# Designing a minibinder for a putative thioesterase from Pseudomonadota

The site on this putative thioesterase posed a problem of mixed chemistry. Its strands and neighboring loops placed valines and a leucine beside glutamates and several arginines, so a helical binder had to cover greasy surface without stranding charged groups. The structures and outcomes described here reflect how a prediction model saw the interface, and none was measured in a laboratory.

Target sequence: MSRLPPSGRSRFVAFMELQTRWEDNDIYGHMNNVVHYKLFDTAVNQWLIEAGLLDPLNGSMIGLVVETGCRYHAEAAFPDRISAGIAVERLGGSSVTYEIGLYRNEAQKAFADGRFVHVYVDKATRRPVALPELWREKLAEICR

Starting binder, 73 residues: DVVKDFIEFVYEYIESKGLSPEEKFAENPDLGELVAAAEEYGDEEGYFEMVLDMLDVLEKDEDMFAAFLKRFA

Backbone model:
């Protein structure tokens, strides 16, 4: 059975514009998986910050990455422009499952896509916390 | 593989509480059913659904959930 095709842009509700850097390219002129993970992580946290949910400096809540499932379909490189499509697959009590697709330039097929399970905890105690009402409202706007 | 980590954690947690698996799973049958399913399936189809089921079970026992989460950075 063949693999499912790369995610199309219509799978995602919101898009973040991200940049590549010269140092993202390996000696063969392409990104490796370390850069892909940085882009996925940036997309989620940038969206949360811009939505007014995450406060990295003063907030008491942090997200632990409990699981990831990522696929790599094609190569990307500096100076490609990156669009990161983001959607929420599931809201739990303390958990969020994000889906993300990475698109280079005008491409309609993701060069990488993935699923990320975050559990939100109190920064000091590391105990799980119920998602606040504002978080649930904003994340619901990008639920698929 | 978080499901494998979860199975290992559950047995360690039970031992840390001075319980047997039989005692713990009698007290929390949903946990017992999940552990049995995870041991049977391993890395089979439906893996992510099992991760979500794991989270549902953990959310019902906050102390165990908090203990499990300490395994993550």

Each round made substitutions in the reference, the best binder up to that point, and was compared with it.

Round 1. F48H replaced a phenylalanine in binder helix 4 that lay against target Glu67, Thr68, Gly69, Arg115 and Val117. Predicted binding was about the same, and the reference stayed. Histidine covered less surface but hydrogen-bonded to target Glu67 and Arg115, while binder Tyr47 lost its bond to Glu67. The new polar contacts may have offset the losses.

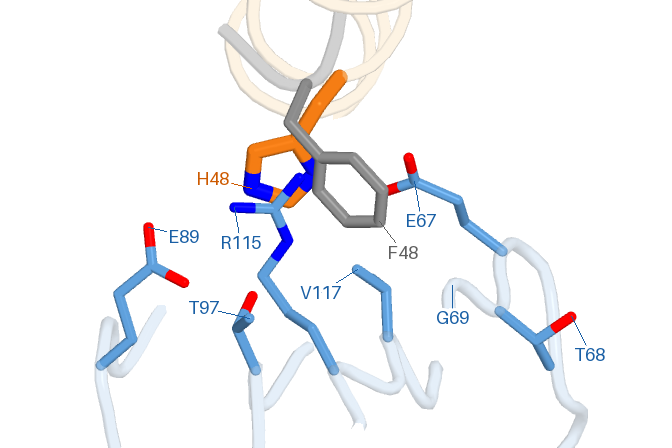
F48H near target Glu67, Arg115 and Val117, with the old side chain gray, the new one orange and target residues blue. Throughout, dashed lines are the polar contacts of just the one model drawn; the text counts only contacts that most of the models share.

Round 2. V2K, F48L and A66W altered a helix 1 valine touching target Glu67, the phenylalanine on the strands, and a helix 5 alanine against target Arg127. Computed binding fell sharply, and the variant was dropped. The model could not place it reliably, so no one substitution could be blamed.

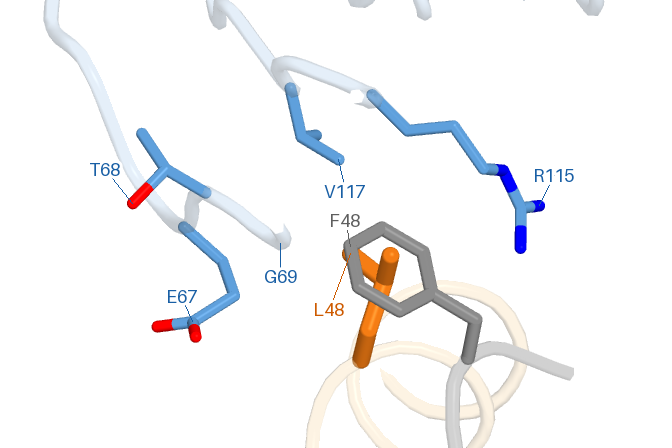
F48L with target Glu67, Thr68, Gly69, Arg115 and Val117.

Round 3. F48L was combined with D56S and F72A. Binder Asp56 had formed a salt bridge with target Arg90, and Phe72 had touched target Val66 and bonded through its backbone to Arg126. Predicted binding was far weaker, leaving the reference in place. No dependable complex emerged, perhaps because two aromatic rings and a charge pair were removed at once.

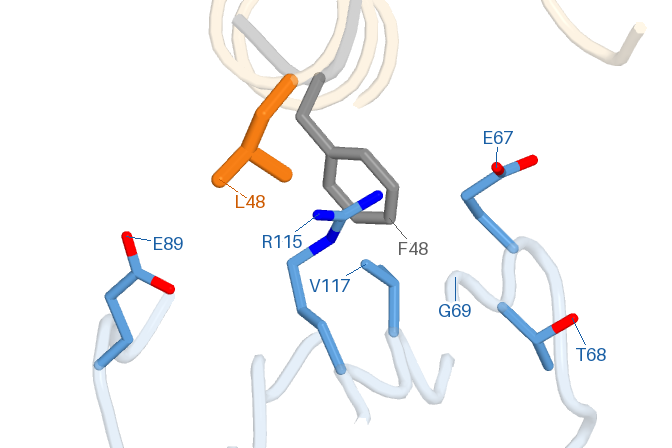
F48L beside target Glu67, Glu89, Arg115 and Val117.

Round 4. F48Y came with E59L and E62D. Binder Glu59, in helix 4, had hydrogen-bonded to the backbone of target Gly93 and Ser94, and Glu62, in helix 5, had paired with target Arg127. Computed binding went down steeply, and the set was discarded. The binder's position was uncertain. Leucine cannot make the glutamate's side-chain bonds, but its share of the loss was unknown.

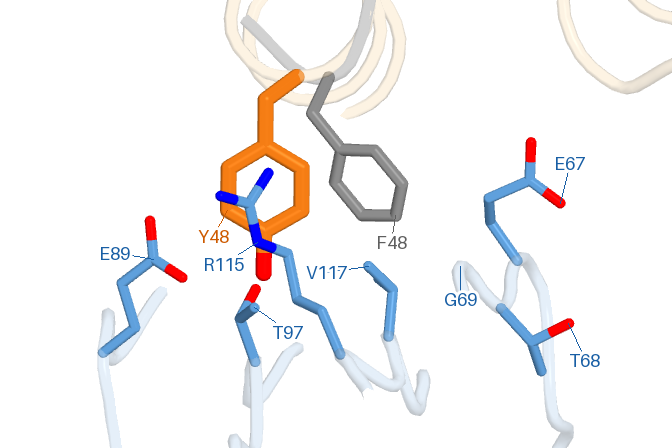
F48Y, laid onto the earlier design's pose, with target Glu67, Thr97 and Arg115.

Round 5. L52D put a carboxylate in helix 4 where leucine had leaned on target Arg90. Predicted binding was stronger, and this became the reference. Aspartate kept the contact and added a hydrogen bond to target Thr97, although it sat near the like charge of Glu89. Binder Val2 gained a backbone bond to target Glu67, which Val51 stopped touching, and Leu55 reached target Ser95. A polar residue probably suited this polar patch better.

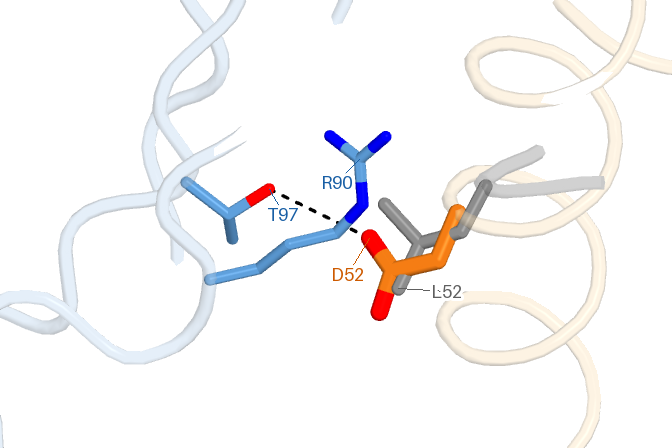
L52D with target Arg90 and Thr97.

Round 6. A66E lengthened and charged the alanine resting on target Arg127. Computed binding went down, so the reference kept alanine. The glutamate touched Arg127 without forming a salt bridge, and binder Ala73 lost its backbone bond to target Arg126. With binder Glu62 and Asp63 already serving Arg127, a third acid may have had little to offer.

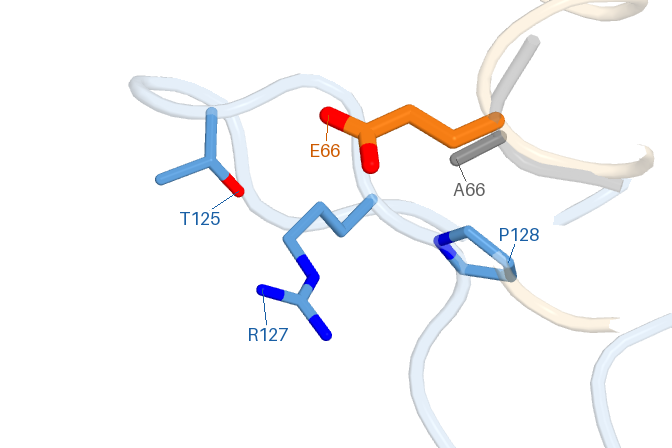
A66E near target Thr125, Arg127 and Pro128.

Round 7. A66E returned with F65M and A73Q. Binder Phe65, in helix 5, had covered target Val119 and Pro128, and the terminal Ala73 had bonded to target Arg126. The result was weaker predicted binding, and none was kept. Methionine retained both contacts and Glu66 now bridged to Arg127, but Gln73 only grazed Arg126. Both Glu66 variants thus lost the terminal hydrogen bond, a possible shared cause.

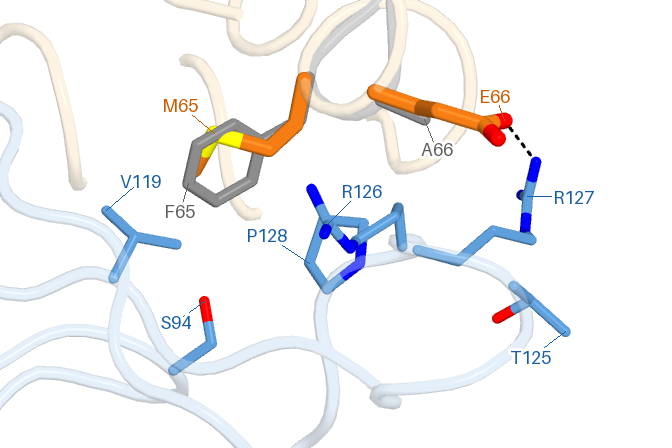
F65M and A66E with target Val119, Arg126, Arg127 and Pro128.

Round 8. E59F replaced a glutamate that, in this reference, paired with target Arg90 and hydrogen-bonded to the backbone of Gly93, Ser94 and Ser95 and to the Ser95 side chain. Computed binding dropped a long way, and Glu59 stayed. The ring rested on target Gly93, Ser94 and Ala130 but made none of those bonds, and binder Val2 and Tyr47 lost bonds to target Glu67. The loop apparently needed hydrogen-bond acceptors more than nonpolar cover.

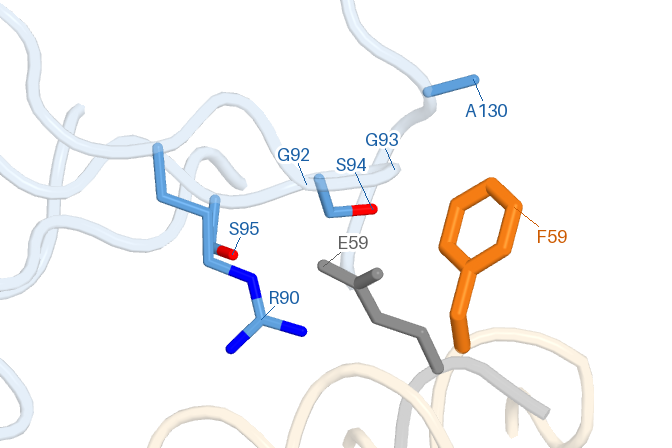
E59F with target Arg90, Gly92, Gly93, Ser94, Ser95 and Ala130.

Round 9. V2H changed the valine that touched target Glu67 and bonded to it through the backbone. Predicted binding weakened, and the reference held. Histidine found no lasting contact, and binder Tyr47 also lost its bond to Glu67. New contacts, including a salt bridge from binder Asp52 to target Arg115, suggested that the binder had shifted.

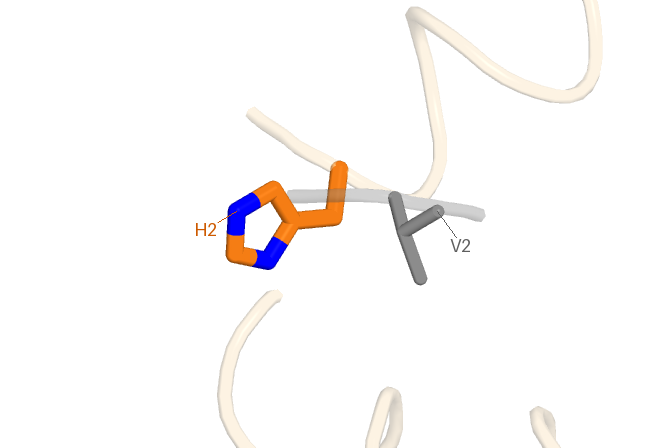
V2H, with the old binder laid onto the new pose and no target residue close enough to draw.

Round 10. D1Q, L55N and F65M changed an aspartate that brushed target Glu67, a helix 4 leucine on target Ser95, and the phenylalanine over target Val119 and Pro128. Computed binding was much lower, and all three were set aside. The model offered no trustworthy arrangement. Making Leu55 polar may have hurt, but it was never tested alone.

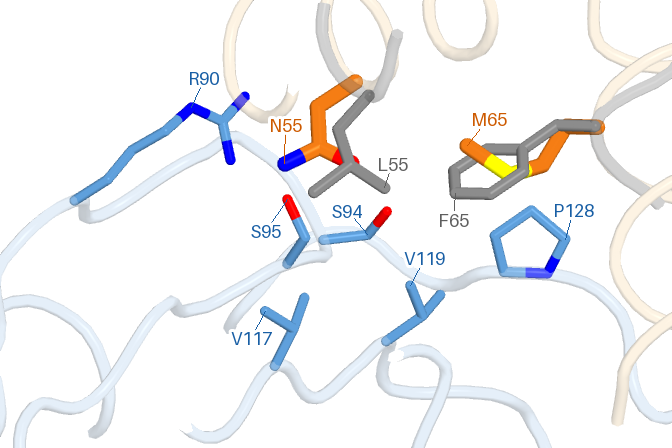
L55N and F65M, laid onto the earlier design's pose, with target Ser95, Val117, Val119 and Pro128.

Round 11. Y47H exchanged a helix 4 tyrosine that touched and hydrogen-bonded to target Glu67. Predicted binding hardly moved, and tyrosine was retained. Histidine made both interactions, suggesting that either ring could donate the bond.

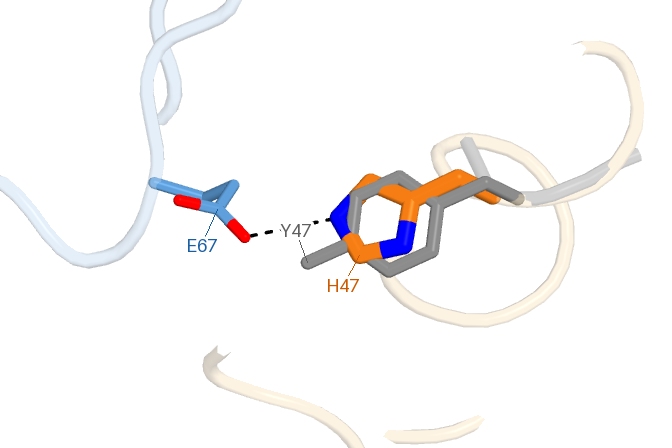
Y47H beside target Glu67.

Round 12. F72H altered the phenylalanine in the binder's tail that lay on target Val66. Computed binding stayed level, as did the reference. Histidine traded packing for a hydrogen bond to the Val66 backbone, while binder Ala73 lost its bond to target Arg126. The exchange appeared roughly even.

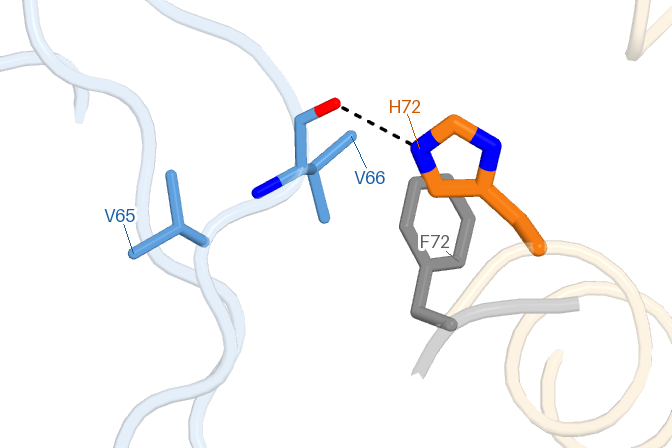
F72H with target Val65 and Val66.

Round 13. V2A trimmed the valine beside target Glu67. Predicted binding was weaker, so valine remained. Like histidine, alanine lost contact with the target, and binder Tyr47 again let go of Glu67. Since both a smaller and a larger residue fared worse, valine's shape may have helped seat this end of the binder.

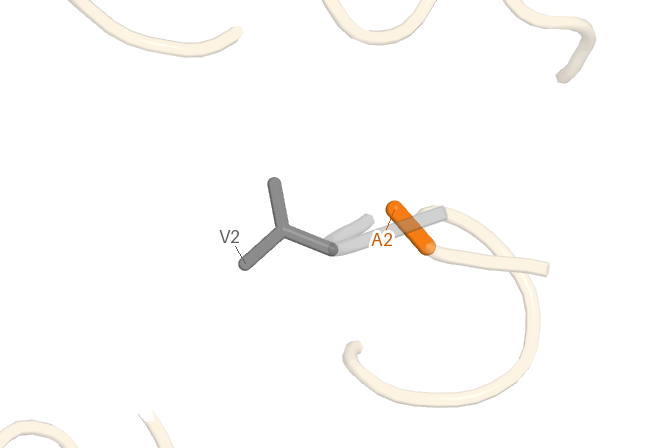
V2A, with the old binder laid onto the new pose and no target residue near enough to show.

Round 14. F48W, E59D and F65M changed the ring on target Glu67, Gly69 and Arg115, the glutamate at the Gly93 loop, and the ring on Val119 and Pro128. Computed binding was essentially unchanged, and the reference stood. Tryptophan added target Thr68, methionine kept its predecessor's partners, and binder Glu44 paired with target Arg71. The shorter Asp59 held target Arg90, Gly93 and Ser94 but missed Ser95, so gains and losses may have cancelled.

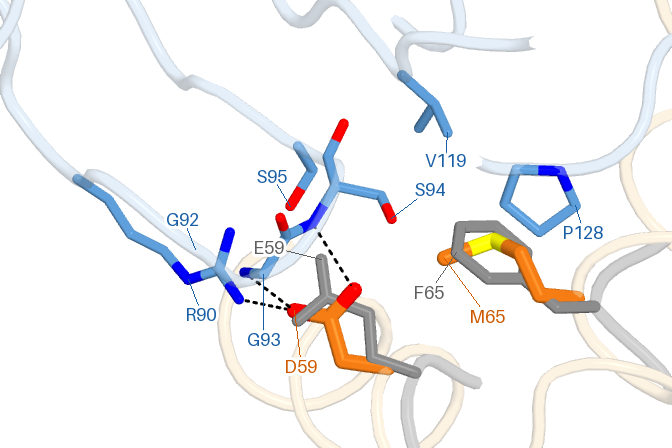
E59D and F65M with target Arg90, Gly93, Ser94, Ser95, Val119 and Pro128.

Round 15. F48W and F65M, at the same two aromatic positions, were joined by K24Y, which replaced a helix 2 lysine with no persistent target contact. Computed binding went up, and the variant became the reference. Trp48 again reached target Thr68, Met65 covered Val119 and Pro128, and binder Glu59 gained contact with target Gly92. Tyr24 stayed off the interface. The advantage over round 14 could have come from keeping Glu59, from an indirect effect of Tyr24, or from both.

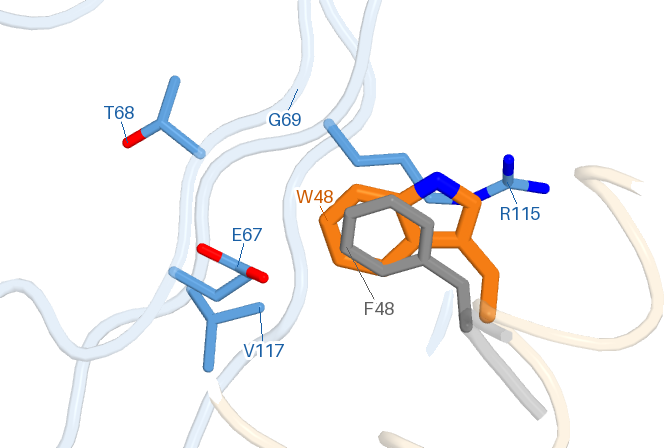
F48W with target Glu67, Thr68, Gly69, Arg115 and Val117.

Round 16. Y24K, W48F and D52L restored three starting residues, replacing the noncontacting tyrosine, the tryptophan across target Glu67 to Gly69 and Arg115, and the aspartate beside target Arg90. Predicted binding was much weaker, and the reference was kept. Phe48 left target Thr68 and Gly69 for Thr97 and Val117, while Leu52 still touched Arg90. Binder Val2 lost its bond to target Glu67, and Glu44 and Glu45 lost target Arg71 and Arg115. Only Met65 now differed from the start, so it seemed unable to sustain the gains alone.

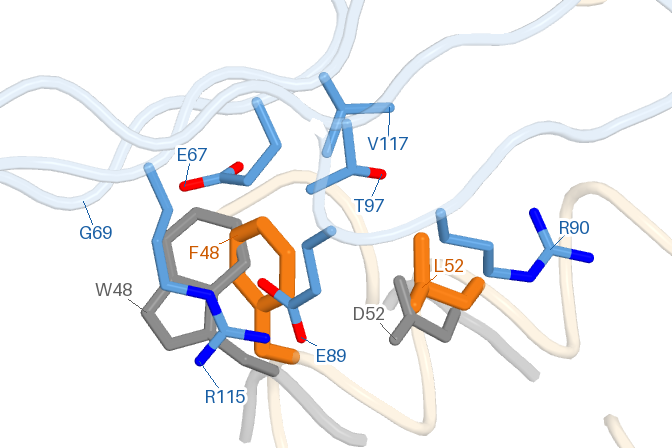
W48F and D52L with target Glu67, Glu89, Arg90, Thr97, Arg115 and Val117.

The best design came from round 15 and carried K24Y, F48W, L52D and F65M. Its interface was modelled with confidence, and its predicted binding was far stronger than the starting binder's.

Final binder: DVVKDFIEFVYEYIESKGLSPEEYFAENPDLGELVAAAEEYGDEEGYWEMVDDMLDVLEKDEDMMAAFLKRFA

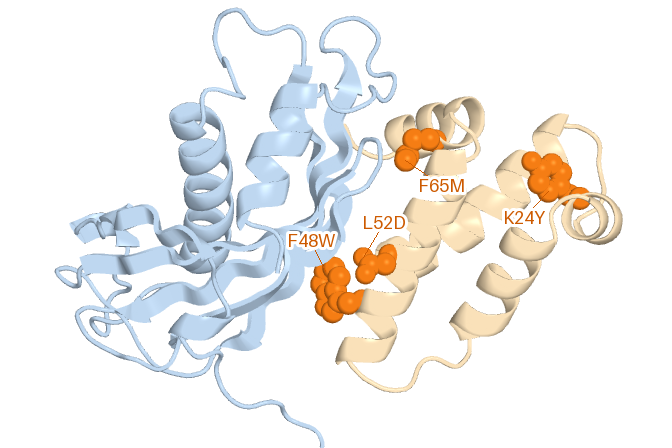
The whole final complex, with the target pale blue, the binder pale orange and the side chains that differ from the start as orange spheres.

For this target, the predictions favored acidic residues along binder helix 4: Glu59 at the target's Gly93 to Ser95 loop, and Asp52 and Asp56 beside target Arg90. Of the retained substitutions, only L52D raised predicted binding by itself. Around target Glu67, the predictions favored valine at binder position 2, a hydrogen-bonding ring at 47 and an aromatic ring at 48, with tryptophan in the best design. Binder Leu55, Met65 and Leu69 covered the nonpolar surface around target Val117, Val119 and Pro128, while Glu62 and Asp63 paired with target Arg127. Position 72 accepted phenylalanine or histidine. The substitutions to avoid were a hydrophobic residue at 59, glutamate in place of Ala66, and histidine or alanine in place of Val2.